Biochemist: The target is a metazoan tyrosine--tRNA ligase, with this sequence: MATSTDPPKSPTDPSSLTAEEKHHLITRNLQEVLGDDTLRKILPERNISIYWGTATTGKPHIAYFVCIAKISDFLKAGCAVTVLLADLHGYLDNLKAPWELLAHRVKYYEFIIKSMLESIGVPLEKLKFVRGTDYQLSREYTLDVYKMTSVVSQHDAKKAGAEVVKQVKFPLLSGLLYPGLQALDEEYLKVDAQFGGEDQRKIFTFAEKYLPRLRYKKRIHFMNP

The starting design is a 63-residue minibinder: SLEELQKEKMRKMIRLLNDPNATEEEKQEFVEELRKLAEEISEDFQWAADLFEKGIEYKKMNQ

Co-folded model of the target and the binder:
């Protein structure tokens, strides 16, 4: 029986990780992975890019911080990680917060999350923060929103948003736009994958269905419990 | 300015969350400081105070 004489690998150095070790870090403690076969095909050749979004539209709660463990895992595995500060999505979520308030909350949230990630000691050079309105108001994105509305049924949009868009007595058209924008963000952030909670499952399967209708590739989806 | 005050308080928030020597008394005093600023200066500090409290809770749960 052969024994290994290799020195131990550094647990925080992604350049020393095998594709299987990266896969383990990326997927550990997730409830579900959609597109795991695609993930396994990519990792031997290159690292993946992932985004996770939050719309700071309500009173702060602990869920705003639960992403930290997975973002740390992704960075340790060598992933590029984009945190989407989803100001437009916050506006579209039945106007829970005014524009001016969302801009201030984004600054507070970005600062505290970045600082907490720094305190964990993982390298942050592959971490970036993007505001949704940095690209979502462009001519190109806007035309794709109109194209999305021309292929998505009202039924599918309502179903996809059922667990993430605030349910009100008289639903507004802005809530029907929400799933299409989240699907398009996968293309416009140029990521391989999106990460979110289990409440996102219907929006993720919506994105897998409708991005190809606009001739964009579907993405991998990671779900926390 | 309000913006400079906000930056100052955000820096203090992070120092208290990350300093292993920061006491619970110091953290609760900062929560009260932010809530007083919310009453006296700008309601924006109310959301900041709530965020800091949840950051404290999160770090305790993960100790």

Structural biologist: Every structure and outcome here comes from prediction, with no affinity measured.

Biochemist: What happens with M10I and I14T in the binder's first helix and F45L in its third?

Structural biologist: The modelled interaction gets weaker. Neither the starting design nor this variant docks reliably, so there are no contacts to explain why. The start remains the template, the design each new step builds on.

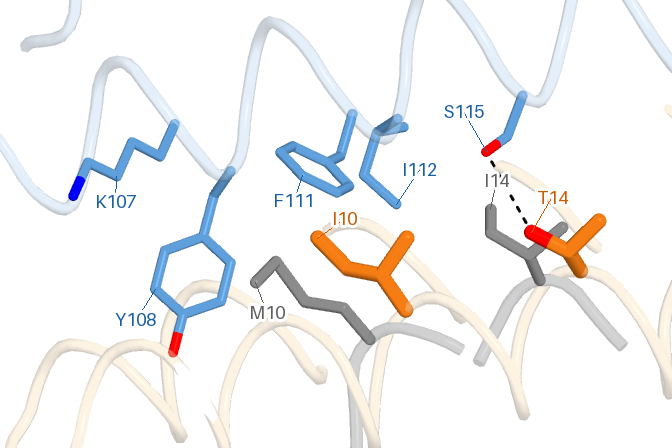
M10I and I14T near target Y108, F111 and I112, with old side chains gray, new ones orange and target residues blue. Here and below, any dashes link polar atoms that lie close in one sampled model; the discussion ignores those that don't recur across predictions.

Biochemist: How about R11Y in the first helix with D50L in the third?

Structural biologist: The calculation disfavors them. Two charged residues become more hydrophobic, but the binder's placement stays uncertain.

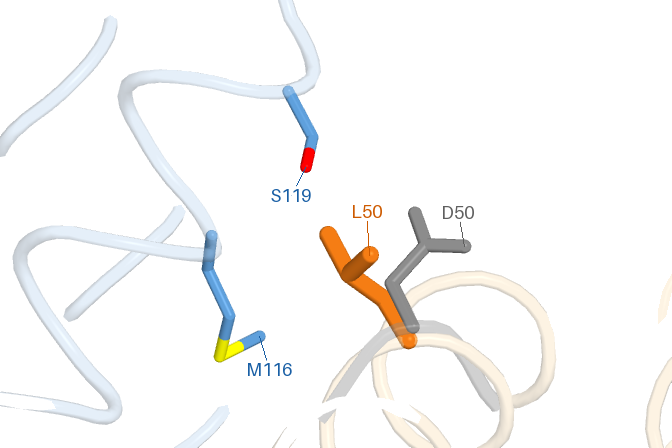
D50L with target M116 and S119, the designs superimposed.

Biochemist: And D44V, W47I and K59L, all in the binder's third helix?

Structural biologist: They are predicted to diminish binding. All three introduce aliphatic side chains, yet no dependable interface emerges.

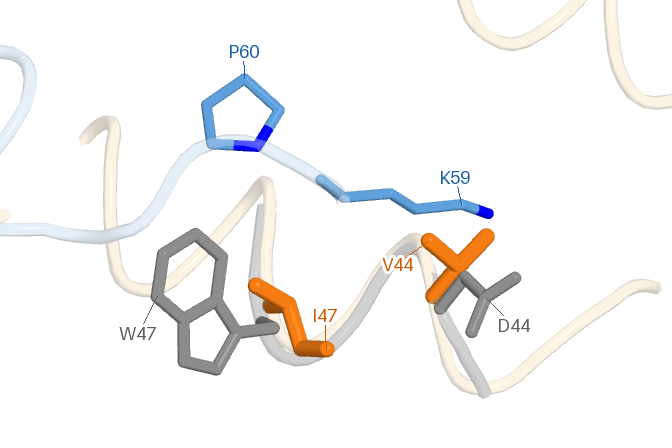
W47I and D44V with target K59 and P60, the designs superimposed.

Biochemist: What does Q6G do alongside D50N?

Structural biologist: The pair is predicted to be deleterious. Glycine can destabilize a helix, here the first, but without a trustworthy pose that explanation is only a guess.

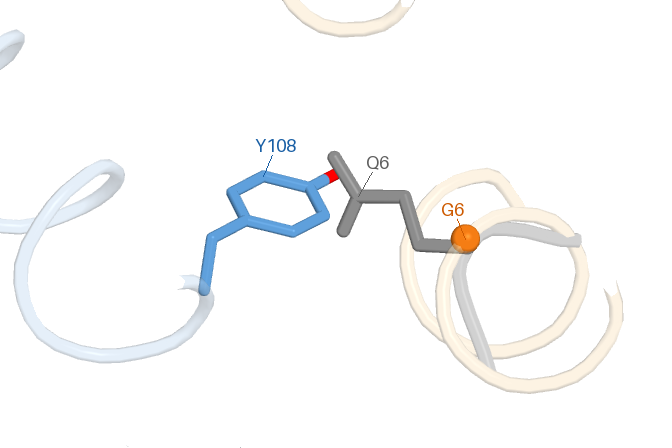
Q6G with target Y108, the designs superimposed.

Biochemist: Suppose D50N comes with D44N and K59L instead?

Structural biologist: That combination is disfavored too. The third helix loses three charges, and the model still cannot place the binder.

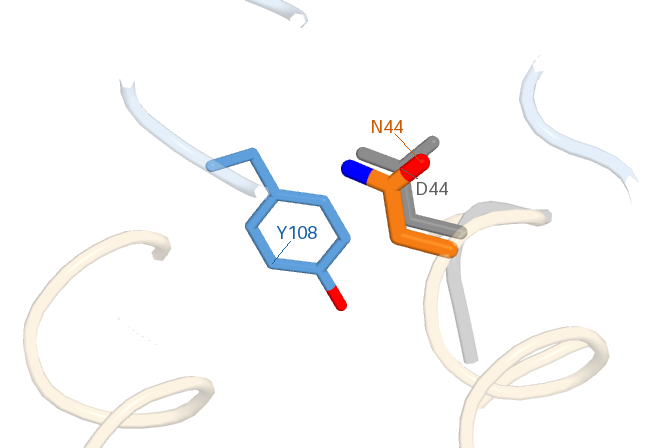
D44N with target Y108, the designs superimposed.

Biochemist: What about R11D alone?

Structural biologist: The modelled interaction weakens. This reverses a charge on the first helix, though with docking unresolved I cannot point to a particular repulsion.

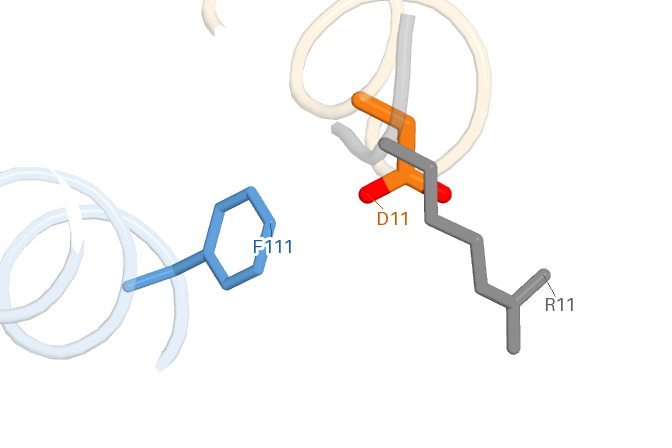
R11D with target F111.

Biochemist: How do Q6K, M10L and A48R fare?

Structural biologist: The prediction is diminished binding. The first and third helices each gain a positive charge, without any clear binding mode appearing. The template is still the starting design.

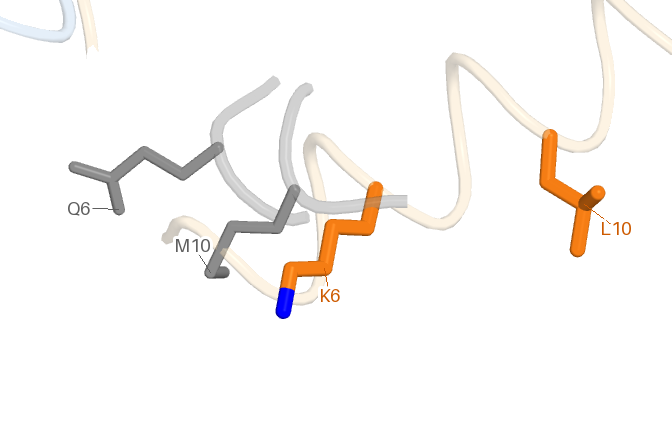
M10L and Q6K, the designs superimposed, with no target residue near enough to draw.

Biochemist: And Q6F by itself?

Structural biologist: It is predicted to boost binding greatly. The binder now has a well-defined pose, with F6 against target Y108. A phenyl ring offers that tyrosine a broad nonpolar face, which glutamine, glycine and lysine lack, and this plausibly anchors the first helix. The variant becomes the template.

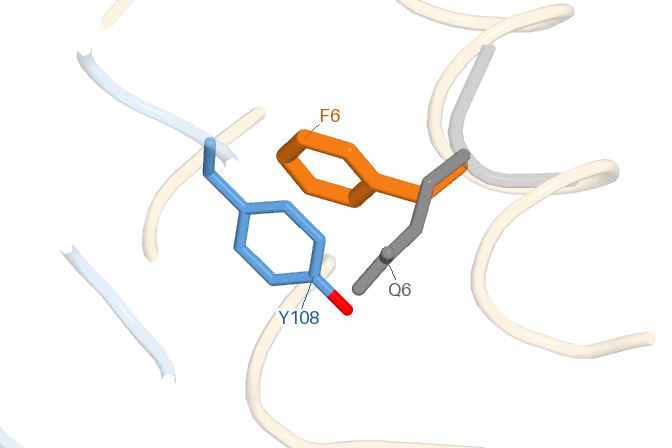
Q6F with target Y108, the designs superimposed.

Biochemist: What follows from F6H, I14V and L51G?

Structural biologist: The modelled interaction gets much weaker. In the template, F6 meets target Y108, I14 lies against target I112, S115 and M116, and L51 rests on target P60, Y64 and F65. The replacements are smaller or more polar, and the pose is no longer reliable. Lost hydrophobic packing is a likely cause, but the three effects cannot be separated.

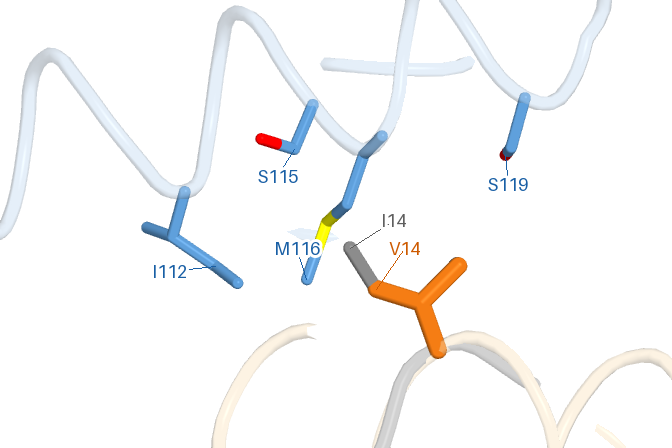
I14V with target I112, S115, M116 and S119, the designs superimposed.

Biochemist: What about L51V with I56K, both in the third helix?

Structural biologist: The calculation strongly disfavors them, and docking becomes uncertain. Valine may be too short to reach target P60, Y64 and F65 as leucine does. I56 has no consistent target contact, but lysine there could disturb the binder's own fold. The template stays.

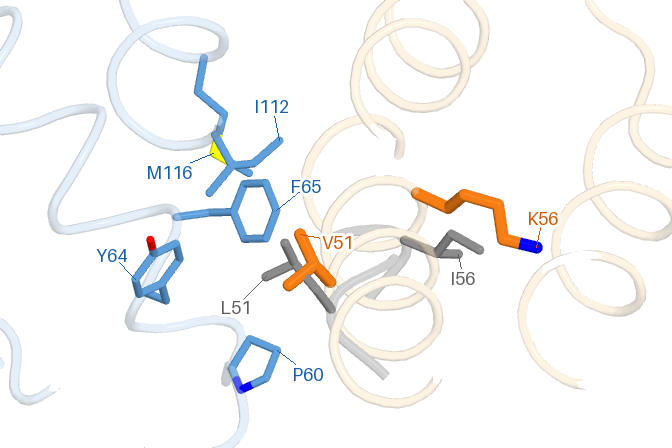
L51V and I56K with target P60, Y64, F65, I112 and M116.

Biochemist: And putting aromatics along the first helix, with K7F, R11Y and I14Y?

Structural biologist: That is predicted to be highly deleterious. The template's K7 and R11 lie against target F111, presumably through their flexible carbon chains, while I14 fits against target I112, S115 and M116. The variant has no dependable pose, perhaps because three rigid rings crowd this face.

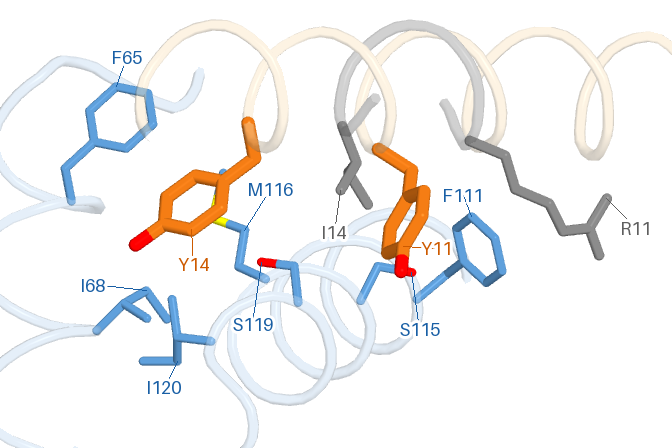
I14Y and R11Y with target F65, F111, S115, M116 and S119.

Biochemist: How do E3D, A48L and K54A work out?

Structural biologist: The modelled interaction gets stronger, and all three enter the template. Near the start of the first helix, E3 only grazes target K107, whereas D3 forms a salt bridge with it and a hydrogen bond to target Y108. The shorter side chain seems to position its carboxylate better. In the third helix, position 48 has no lasting target contact either way, and A54 touches target H61 as K54 does. D3 offers the clearest explanation, though its contribution is not isolated.

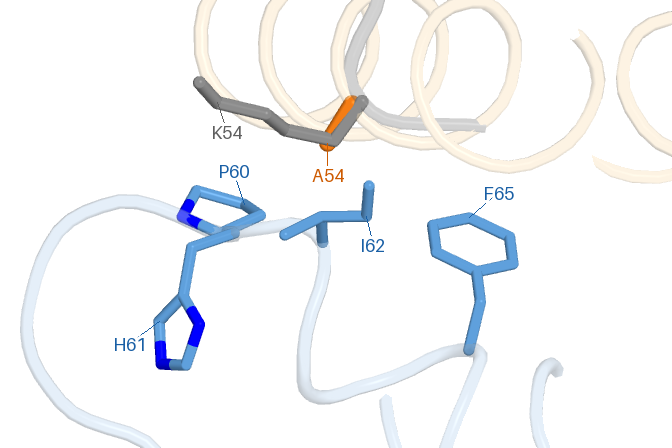
K54A with target P60, H61, I62 and F65.

Biochemist: What does D50N do on its own in this template?

Structural biologist: It is predicted to be neutral and is not kept. Both side chains sit against the target's loop residues K59 and P60, so the negative charge appears dispensable despite the nearby lysine.

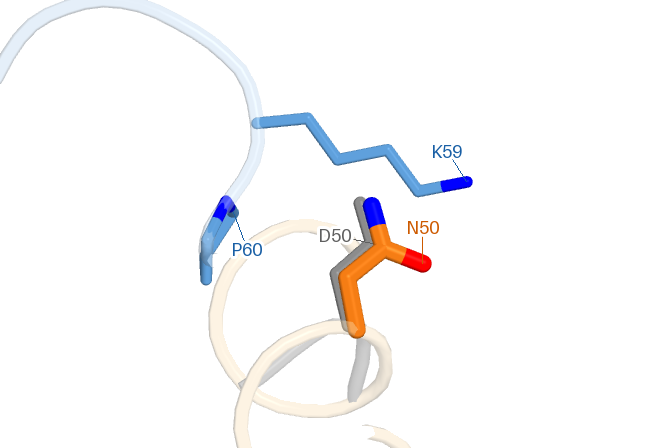
D50N with target K59 and P60.

Biochemist: And L51Y?

Structural biologist: It is disfavored by the calculation. In this template, L51 contacts target P60 and F65; tyrosine keeps those and adds target Y64 and I112. The extra contacts do not explain the decline, although a polar hydroxyl may be poorly accommodated in such hydrophobic surroundings.

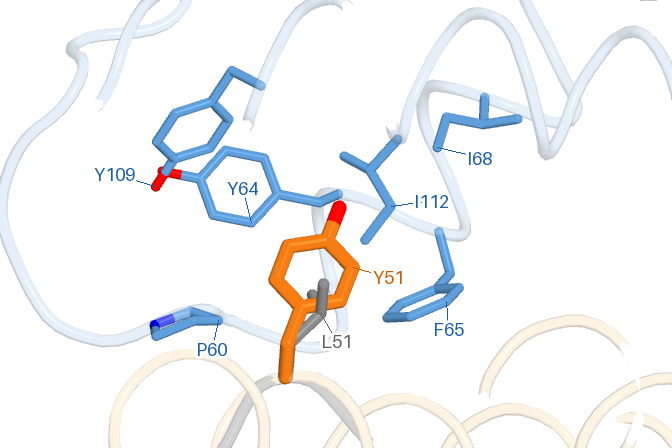
L51Y with target P60, Y64, F65, Y109 and I112.

Biochemist: What about L51W together with D50S and E57V?

Structural biologist: Predicted binding is essentially unchanged, so the template stands. W51 extends beyond target P60 and F65 to Y64, Y109, I112 and M116. S50 keeps target P60 but loses K59, and V57 touches target I62 as E57 does. Binder W47 also gains target I112, while binder M13 loses it. A large ring can apparently fit at position 51, but gains and losses may cancel.

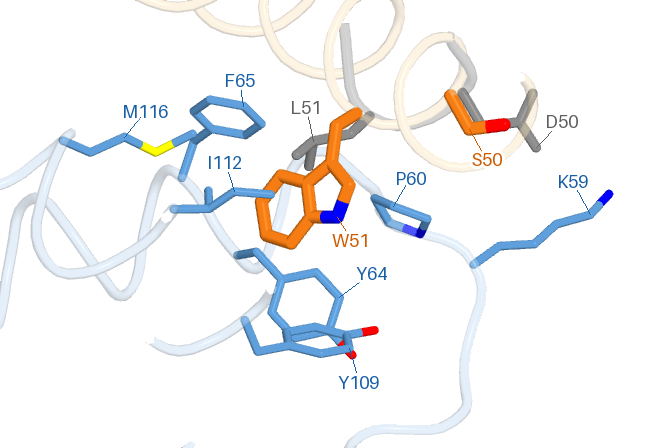
L51W and D50S with target K59, P60, Y64, F65, Y109, I112 and M116.

Biochemist: How does A54Y fare?

Structural biologist: It is predicted to diminish binding. Alanine touches only target H61, while tyrosine also reaches target P60 and I62. Since flexible lysine is accommodated here in earlier templates, the trouble may be a rigid ring pressed against the target's loop, though the contacts alone do not show that.

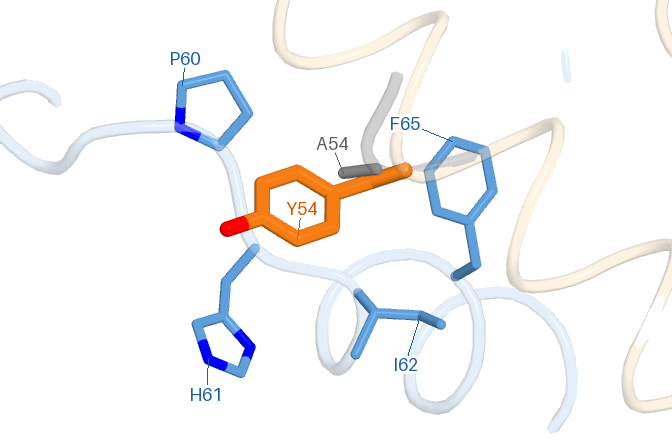
A54Y with target P60, H61, I62 and F65.

Biochemist: And M10A in the first helix with R35K in the second?

Structural biologist: The pair is predicted to be beneficial and is carried into the template. A10 retains methionine's contacts with target F111 and I112. Binder F6 and W47 now reach target I112 too, while binder M13 loses it. The small alanine may leave room for those rings to settle closer. Neither residue at position 35 contacts the target consistently, but an indirect contribution remains possible.

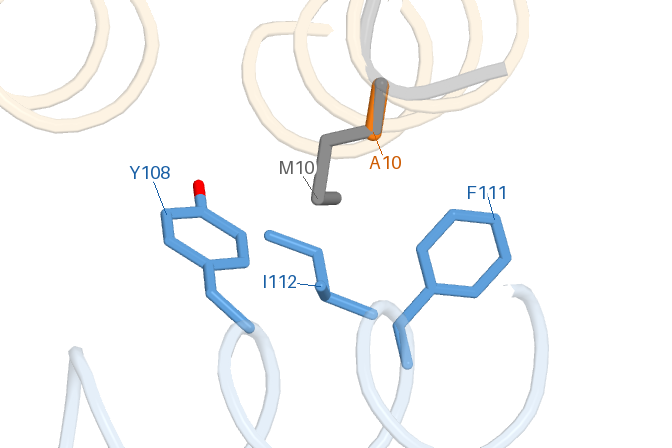
M10A with target Y108, F111 and I112.

Biochemist: What happens with G55V and Y58M in the third helix?

Structural biologist: The modelled interaction becomes far weaker, so the template is retained. G55 only brushes target F65, whereas valine packs against it. M58 keeps tyrosine's contacts with target I62 and F65 but loses V66. Elsewhere, binder L17 loses target F65, D50 loses target K59, and A54 loses target H61. Valine may wedge the surfaces apart, methionine may cover too little, or both.

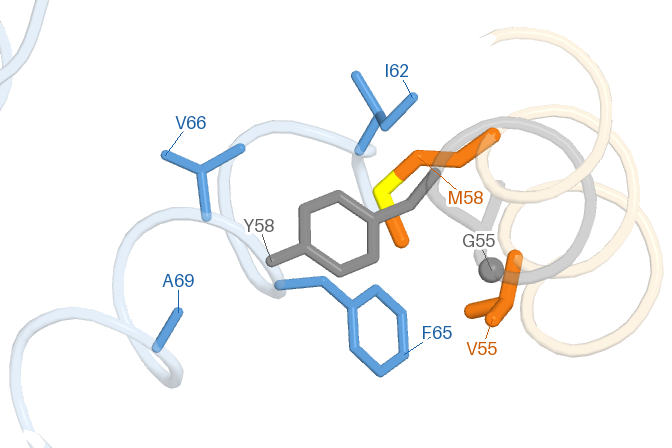
Y58M and G55V with target I62, F65, V66 and A69.

Biochemist: Which design comes out best overall?

Structural biologist: The one carrying E3D, Q6F, M10A, R35K, A48L and K54A. It has a confidently modelled interface and is predicted to bind far better than the start. Its sequence is: SLDELFKEKARKMIRLLNDPNATEEEKQEFVEELKKLAEEISEDFQWLADLFEAGIEYKKMNQ

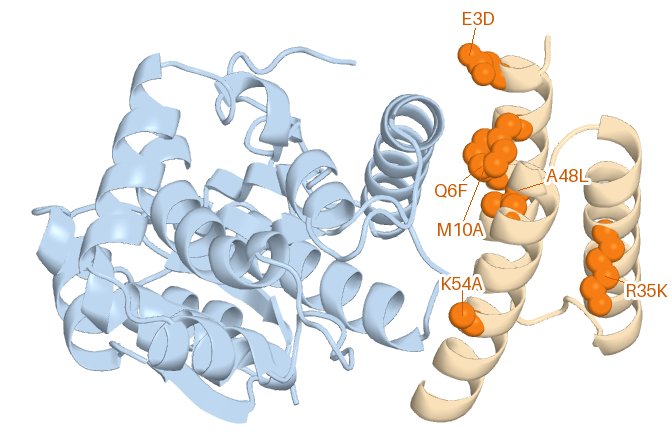
The final complex, with the target pale blue, the binder pale orange and side chains that differ from the start as orange spheres.

Biochemist: So what does this target want from a binder?

Structural biologist: The predictions favor two helices covering a largely hydrophobic surface, with polar contacts around it. On the binder's first helix, the best-supported choice is phenylalanine at position 6, against target Y108 and I112. Small A10 and flexible K7 and R11 meet target F111, while aliphatic I14 covers target S115 and M116, and L17 meets target F65. At either end, D3 pairs with target K107 and Y108, and N18 hydrogen-bonds to target S119.

On the third helix, D44 forms a salt bridge with target R105 and a hydrogen bond to target H104. W47 lies against target P60, R105, Y109 and I112 and hydrogen-bonds to the backbone of target G58. Leucine suits position 51, among target P60, Y64, F65, I112 and M116. Small residues at 54 and 55 leave room for target H61 and F65, while aromatic Y58 covers target I62, F65 and V66. Binder E57 and M61 also touch target I62, and position 50 need not be charged.

The calculations argue against tyrosine at binder position 51 or 54, even though it adds contacts. On evidence from combined substitutions only, they also disfavor shrinking I14 or L51, putting rings at 7, 11 and 14 together, and pairing valine at 55 with the loss of Y58.